The target is a DUF6152 family protein from Microvirga.

Target sequence: MKYPLFGLFFSGALLTGGIAVAHHGWGSYDAARPISITSNVQRTSWENPHVTVVVSHQNKSWDAVLAPPFRMSARGLNPDLIKPGTPVQLEGYPSTRTDTEMRAERIIVGGKTYELR

Starting antibody Fv, numbered sequentially along each chain: VH: DVQLQESGPSLVKPSQTLSLTCSVTGDSITNAFWSWIRKFPGNRLEYMGFVDEDGDTYYNPSLKSRISITRDTSKNQYYLDLNSVTTEDTATYYCANGGMTYWGQGTLVTVSA VL: DIVLTQSPATLSVTPGNSVSLSCRASQSVSIGLHWYQQKSHESPRLLIKYINKLVSGIPSRFSGSGSGTDFTLSINSVETEDFGMYFCQQSDSLPFTFGGGTKLEIK

Predicted structure:
Amino acid sequence: MKYPLFGLFFSGALLTGGIAVAHHGWGSYDAARPISITSNVQRTSWENPHVTVVVSHQNKSWDAVLAPPFRMSARGLNPDLIKPGTPVQLEGYPSTRTDTEMRAERIIVGGKTYELR
Amino acid sequence: DVQLQESGPSLVKPSQTLSLTCSVTGDSITNAFWSWIRKFPGNRLEYMGFVDEDGDTYYNPSLKSRISITRDTSKNQYYLDLNSVTTEDTATYYCANGGMTYWGQGTLVTVSA
Amino acid sequence: DIVLTQSPATLSVTPGNSVSLSCRASQSVSIGLHWYQQKSHESPRLLIKYINKLVSGIPSRFSGSGSGTDFTLSINSVETEDFGMYFCQQSDSLPFTFGGGTKLEIK
């Protein structure tokens, strides 16, 4: 299976929005180095295994891995709440494998905090 | 491409544990979450649960404490154990990826004395 | 649990005619409503995801629509290979649930 150079899709997952992000367990993220990104959503992919958003951080595009669609919905999130242009704050951990990737354990949007774990 | 294949016994006696294996090729099971689904006689489908990329599980409350889903990442396999089965557990059992875009072929398990 | 009720239970159609299959949810479903086809002795096959997104490789005669509690799978100009069972499934709330199915058969 081939992975595109710009973080395009992986096997078994069809990512709407043209982003492919390697989806690994929390052990692939550095829990000793928490990261907080405050930005506007550039792009959203609402697909299994995880919802993802693209945000700008330190003049680079970052891929933020969120919860699976079912957990996002159960927590009260939907695509409209995180559509492109929406201000968000993402709290989580950077990938140990990819320099501009993080996985969020919570998202703050519309003045509300949503736990994603 | 991802392929999934179920294996295990086709006949289980009441009160025993039904144990199935799903063998996954074409991707690592640590890259996604993986599901078990069953289809009863009469075409009713039931989502049983999943194991995610961290090894954490979700189980349908309809199965209560009877269900266990586990995995062995070194074999790229995940497993279903269903305890204390009755004839009502007779079904075709499927493994599938988290988005349920790839399914195994299904294996019929009959629970009968 | 969100109960999905499909109707009709059986739909007899002459090939070339168009049909609509109904799925009604007991609670509102946001976007996690999907449609599967299952032919005899085969595994389910995803046709439509997220209400109206046609899966790659599925013929364009299939389409999905609806919102809230009422959803529809449409098949324009049914072909002989389309006969079989059709299921809706929701992924908005755990447990995921399936409808009871509609059997599409030749008239």

All structures and binding outcomes described here are computed, and none has been measured.

The first step is L:D92N in CDR-L3 (L: and H: mark the light and heavy chains, and target residues have no prefix). The aspartate only grazes F70, S73 and A74. The substitution is predicted to be neutral and is not kept. Asparagine forms a hydrogen bond to S73, but neither this nor the loss of charge seems to matter much.

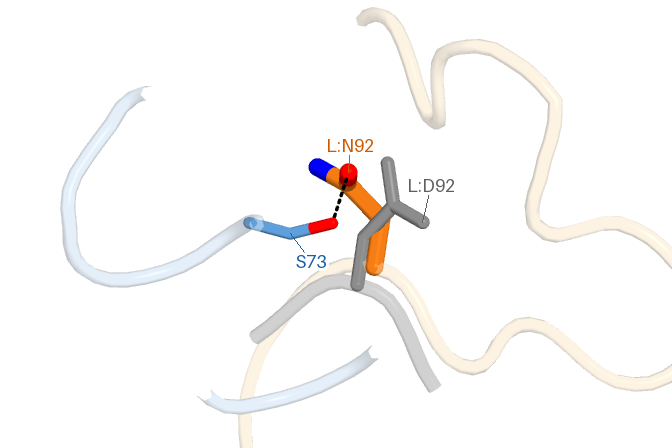
L:D92N beside target S73, with the old side chain in gray, the new one in orange and the target in blue. These views use one predicted model apiece and draw its polar contacts as dashes; some don't hold up in repeat predictions, and the text doesn't count them.

L:F96L, also in CDR-L3, replaces a ring that lies against F70, a residue in a target helix. The variant scores far below the parent sequence, and no reliable complex is predicted. Leucine is still hydrophobic, so the position probably needs the reach or flat face of the ring.

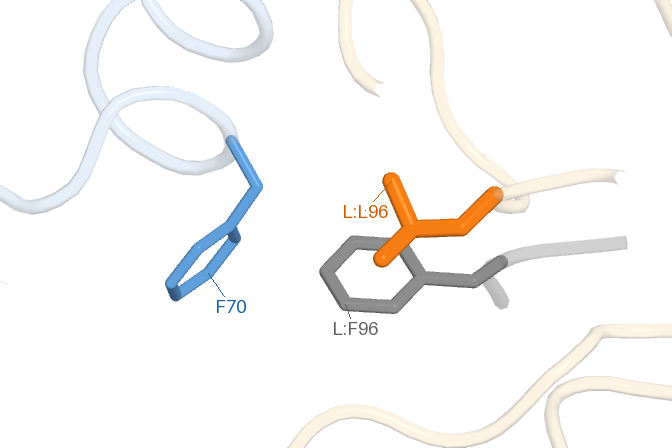
L:F96L next to target F70.

H:T101V changes a CDR-H3 threonine that has no consistent contact with the target. It scores level with the parent sequence, which is retained. The pose moves, but valine finds no steady partner either, suggesting that the hydroxyl contributes little.

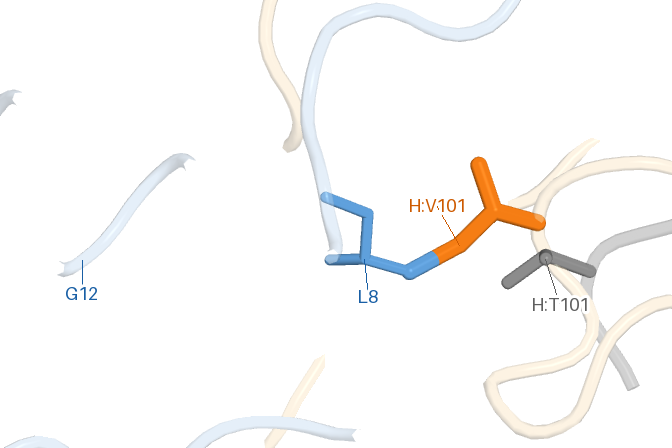
H:T101V with target L8 and G12.

L:Y50G removes the CDR-L2 side chain that rests on W46. The result is expected to be a much weaker binder and cannot be placed on the target with confidence. Glycine presumably leaves a gap where one aromatic ring met another, and it may also loosen the loop.

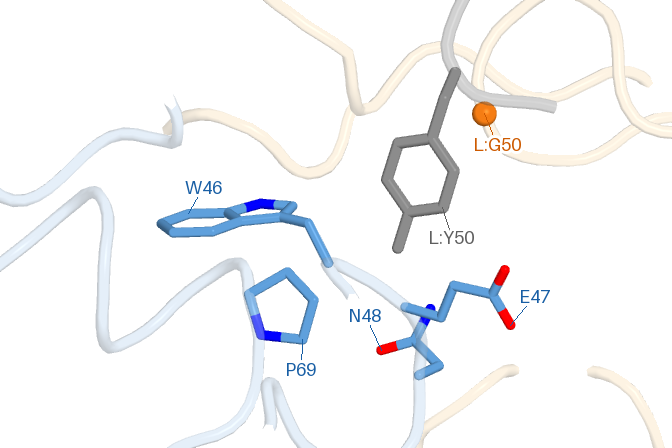
L:Y50G with target W46, E47, N48 and P69.

H:F33L alters a CDR-H1 phenylalanine that sits against N48, P68 and F70. It is predicted to be strongly deleterious, leaving no well-defined binding mode. A broad ring can span these residues from separate stretches of the target, which the smaller, branched leucine probably cannot.

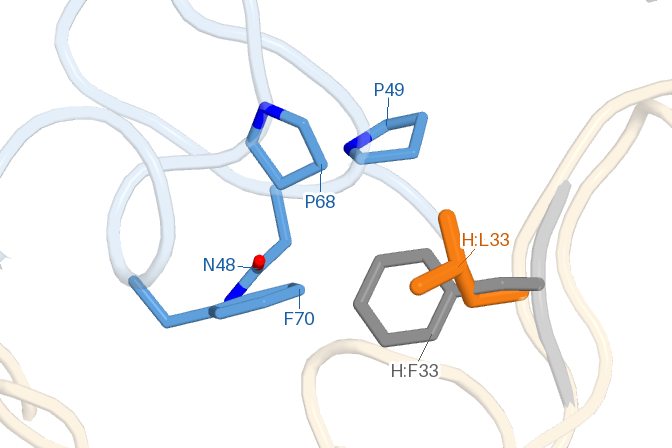
H:F33L laid onto the parent's pose, with target N48, P49, P68 and F70.

H:D54H replaces a CDR-H2 aspartate that touches G25 and W26, hydrogen-bonds to the backbone and side chain of W26, and forms a salt bridge with R103. The variant is far inferior by the score, and its placement is uncertain. Histidine is bulkier and lacks the negative charge, so it likely suits neither the close approach to the loop nor the arginine.

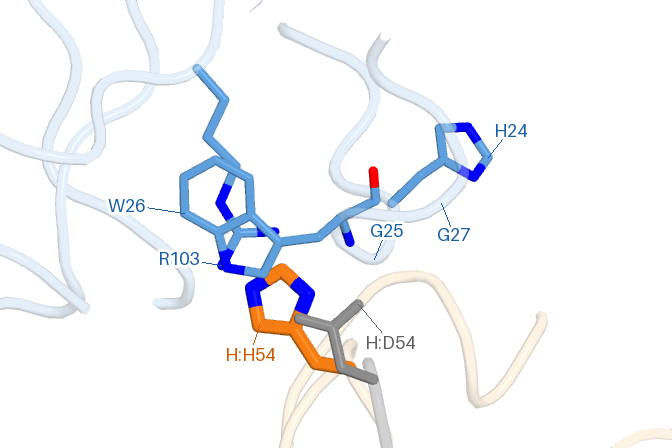
H:D54H laid onto the parent's pose, with target H24, G25, W26, G27 and R103.

L:Y50W exchanges the tyrosine lying on W46 for tryptophan. It outperforms the starting design in silico and becomes the parent sequence. In an adjusted pose, the tryptophan still lies on W46, hydrogen-bonds to its backbone and also reaches P69. The indole offers a larger surface along with an NH donor. Together with the glycine result, this suggests that the site rewards broad aromatic coverage.

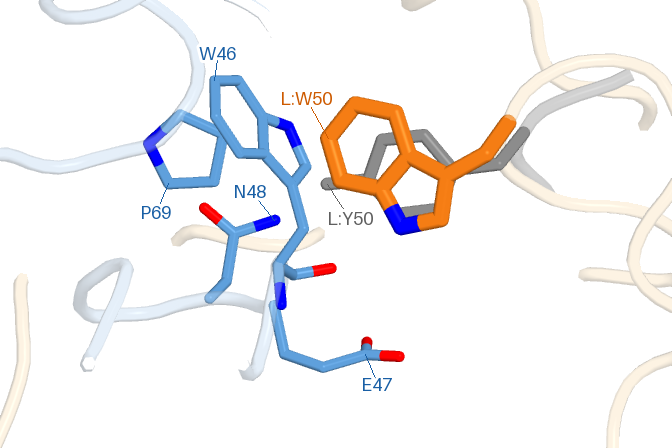
L:Y50W with target W46, E47, N48 and P69.

H:E53D shortens a CDR-H2 glutamate that contacts H24, G25 and H50 of the target, with a hydrogen bond to H50 and a salt bridge to R103. The score is about the same, and glutamate stays. Aspartate keeps the H24 contact and the hydrogen bond but loses the salt bridge, while the binder shifts and H:F33 gains contact with P68. Either that salt bridge is dispensable or the new packing offsets its loss.

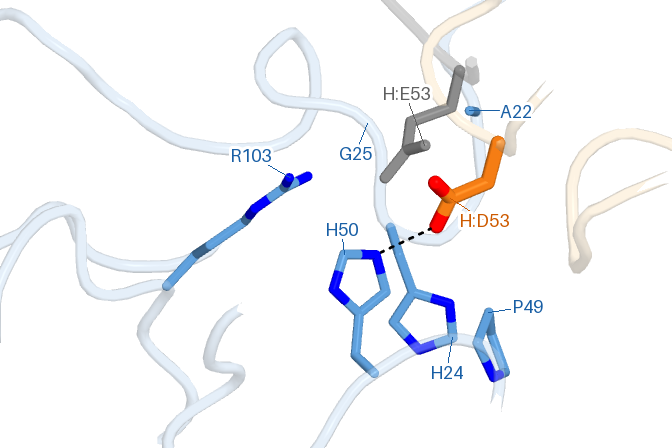
H:E53D with target residues including H24, G25, H50 and R103.

L:L94A trims a CDR-L3 leucine that leans on F70. The variant underperforms by a wide margin in silico and yields no dependable pose. A methyl group is probably too short to cover its part of the target's ring.

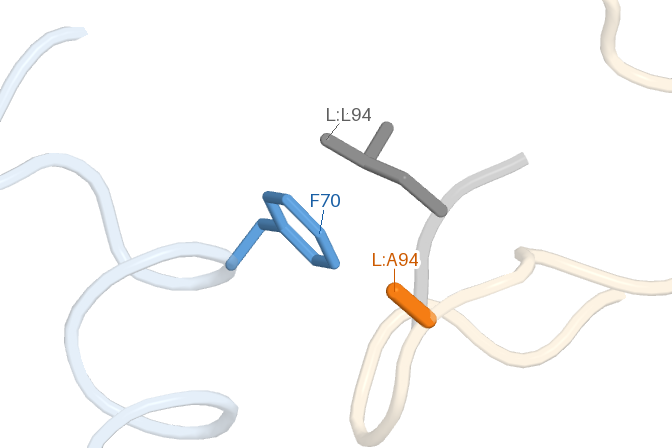
L:L94A next to target F70.

H:D54S returns to the aspartate that, in the current parent sequence, touches G25, bonds to the W26 backbone and pairs with R103. This variant is expected to be a weaker binder. Serine only brushes W26. The binder repositions, bringing H:N31 against target H24 and H:D52 into a salt bridge with R71, while H:F33 leaves P49. These gains apparently do not replace what the carboxylate supplied, although the small serine costs less than histidine did in the earlier background.

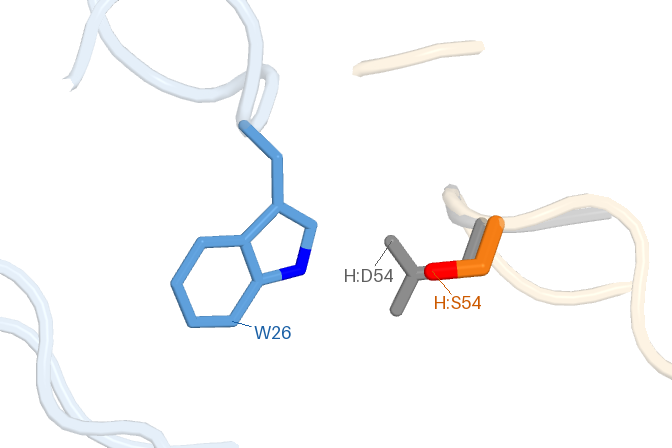
H:D54S near target W26, with the parent binder laid onto the variant's pose.

L:L94Y puts an aromatic ring in place of the leucine that contacts F70. It scores far below the parent sequence, with no convincing complex. Since alanine is also disfavored, the position seems to need a particular size and shape, and tyrosine may be too long or rigid.

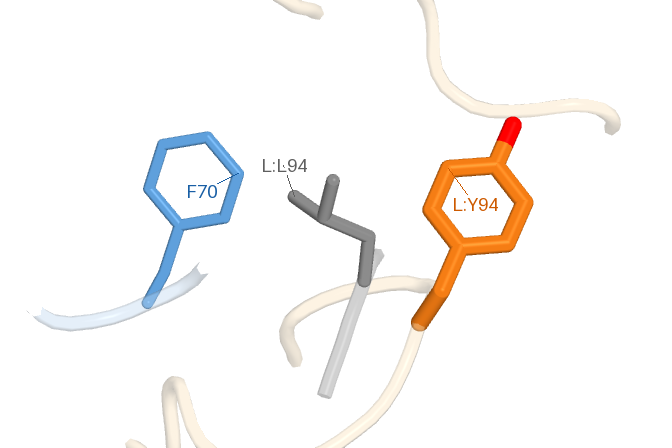
L:L94Y laid onto the parent's pose, beside target F70.

L:L94S swaps the same leucine on F70 for a small polar residue. The substitution is predicted to be highly deleterious, and the binding mode is again unresolved. Serine offers neither reach nor much nonpolar surface. All three replacements point to a need for a medium-sized aliphatic side chain.

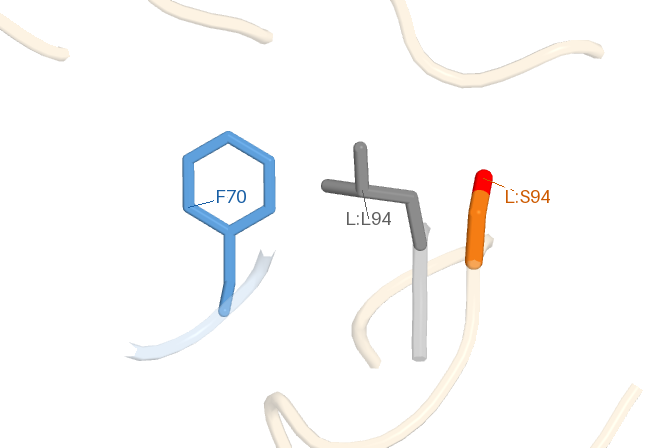
L:L94S laid onto the parent's pose, beside target F70.

L:K49Y changes a framework lysine that forms a salt bridge with E47. The variant is greatly inferior by the score and has no trustworthy pose. Tyrosine cannot complement the glutamate's charge and may also crowd the neighboring L:W50, so either effect could be responsible.

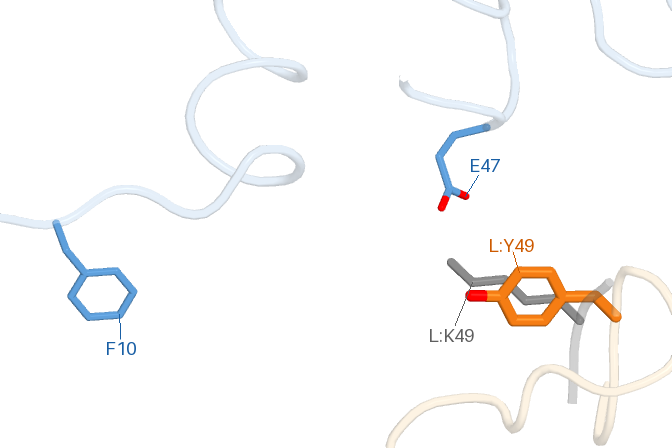
L:K49Y with target F10 and E47.

H:Y102V replaces a CDR-H3 tyrosine that rests against F10, near the target's N-terminus. It is predicted to be neutral and is not carried forward. The pose shifts and valine makes no lasting contact, which suggests that the F10 interaction adds little.

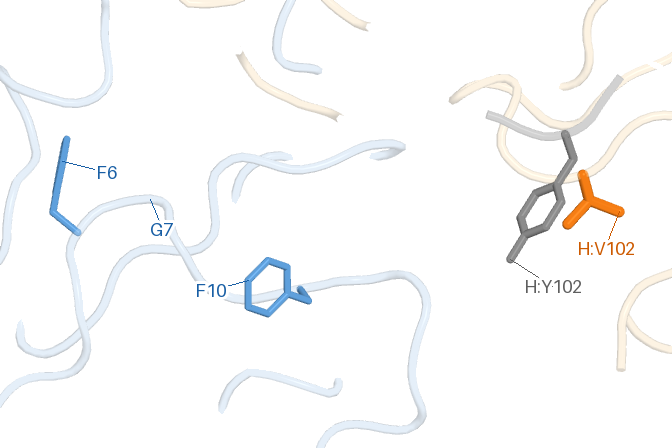
H:Y102V with target F6, G7 and F10.

H:Y102F takes only the hydroxyl off the tyrosine that meets F10. The variant performs on a par with the parent sequence in silico, so tyrosine remains. Despite its ring, phenylalanine has no consistent target contact, and a change of pose brings H:N31 against target H23. Aromatic character appears unimportant here.

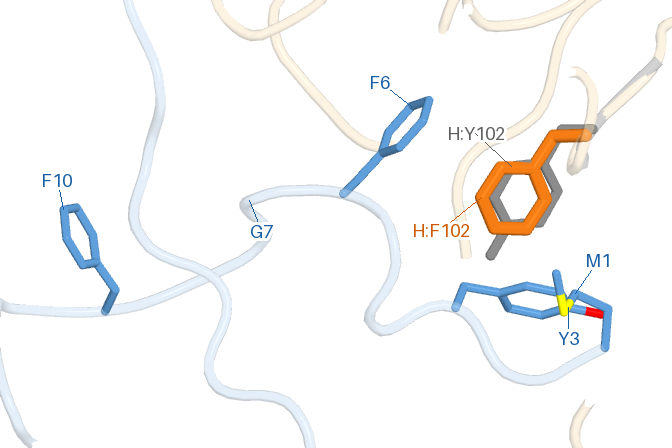
H:Y102F with target M1, Y3, F6, G7 and F10.

H:G98Q adds a side chain at a CDR-H3 glycine that has no regular partner on the target. The variant scores above the parent sequence and replaces it, carrying L:Y50W along. Glutamine lies against N48 and P49 and hydrogen-bonds to N48 and the P49 backbone. As the pose adjusts, H:F33 trades P49 for P68. The likely benefit is that glutamine fills unused space beside this loop with a group suited to its polar atoms.

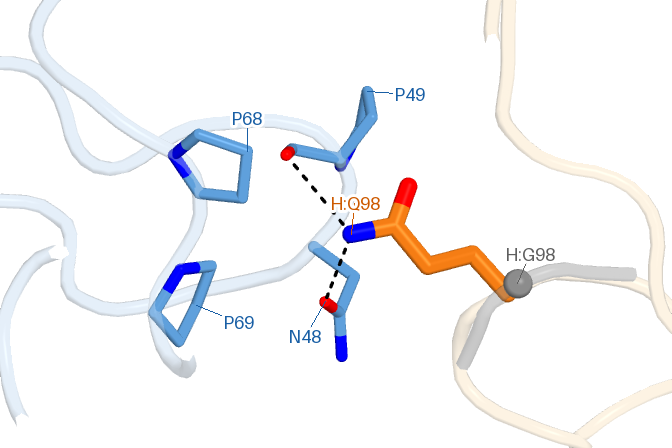
H:G98Q with target N48, P49, P68 and P69, the parent binder laid onto the variant's pose.

H:A32D introduces a charge at a CDR-H1 alanine that lightly touches target H23 and P49. It is predicted to be strongly beneficial and joins the parent sequence. Aspartate settles against P49, and H:F33 regains that proline. Meanwhile H:E53 loses its salt bridge to R103, and H:Q98 loses its hydrogen bond to N48 and its packing against P49. These contacts do not explain so large a gain, as the new charge has no evident partner.

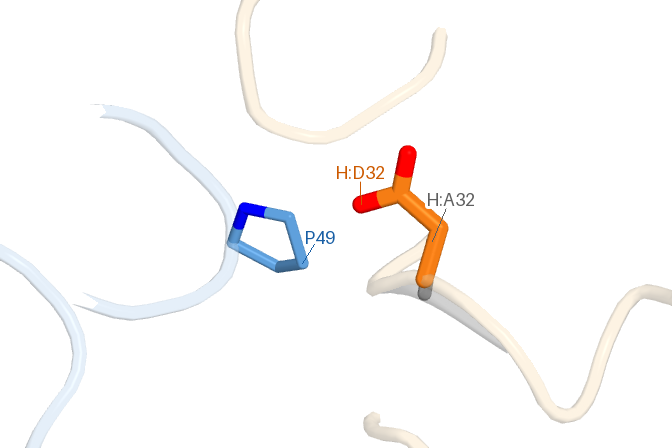
H:A32D next to target P49.

H:G99S modifies a CDR-H3 glycine in marginal contact with N48. The score is essentially unchanged, and glycine is retained. Serine likewise only skims N48, so there seems to be room for it but little to gain.

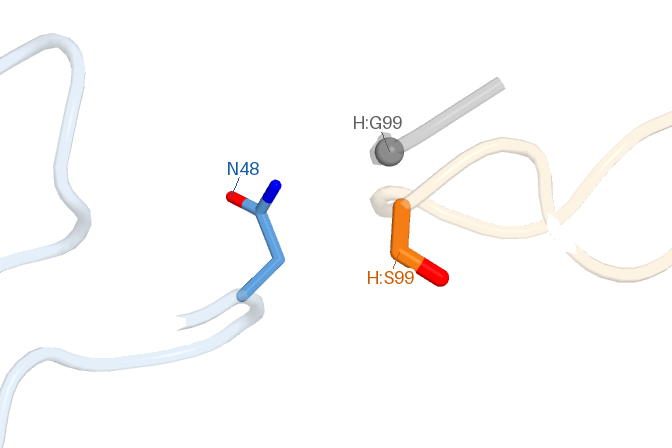
H:G99S next to target N48.

The best design combines L:Y50W, H:G98Q and H:A32D. It is expected to be a much stronger binder than the starting Fv, and its interface is predicted with confidence.

Final sequence: VH: DVQLQESGPSLVKPSQTLSLTCSVTGDSITNDFWSWIRKFPGNRLEYMGFVDEDGDTYYNPSLKSRISITRDTSKNQYYLDLNSVTTEDTATYYCANQGMTYWGQGTLVTVSA VL: DIVLTQSPATLSVTPGNSVSLSCRASQSVSIGLHWYQQKSHESPRLLIKWINKLVSGIPSRFSGSGSGTDFTLSINSVETEDFGMYFCQQSDSLPFTFGGGTKLEIK

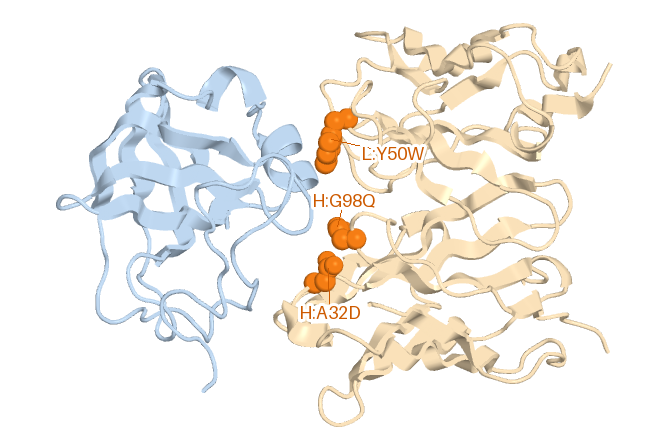
The whole final complex, with the target in pale blue, the binder in pale orange and the side chains from L:Y50W, H:G98Q and H:A32D as orange spheres.

The predictions favor a closely fitted hydrophobic enclosure for target F70, built from H:F33, H:F50, L:L94 and L:F96. Phenylalanine is strongly preferred to leucine at H:33 and L:96, whereas at L:94 leucine is strongly preferred to alanine, serine or tyrosine. H:F50 is untested.

Along the target loop from W46 to P49, they favor a large aromatic at L:50, where the final tryptophan contacts W46, E47 and P69 and hydrogen-bonds to E47 and the W46 backbone. They also favor lysine at L:49 opposite E47, glutamine at H:98 against N48, and aspartate at H:32 against P49. The untested L:I31 adds nonpolar contact with W46 and P79.

In CDR-H2, either acid serves at H:53 to bond with target H50, while H:54 favors aspartate against G25 and the W26 backbone. Neither position keeps its salt bridge to R103 in the final model, so the hydrogen bonds may matter more. The substitutions tried at L:92, H:99, H:101 and H:102 make little predicted difference. The changes to avoid, by these predictions, are resizing the tested side chains around F70, stripping the ring from L:50, and giving up L:K49 or H:D54.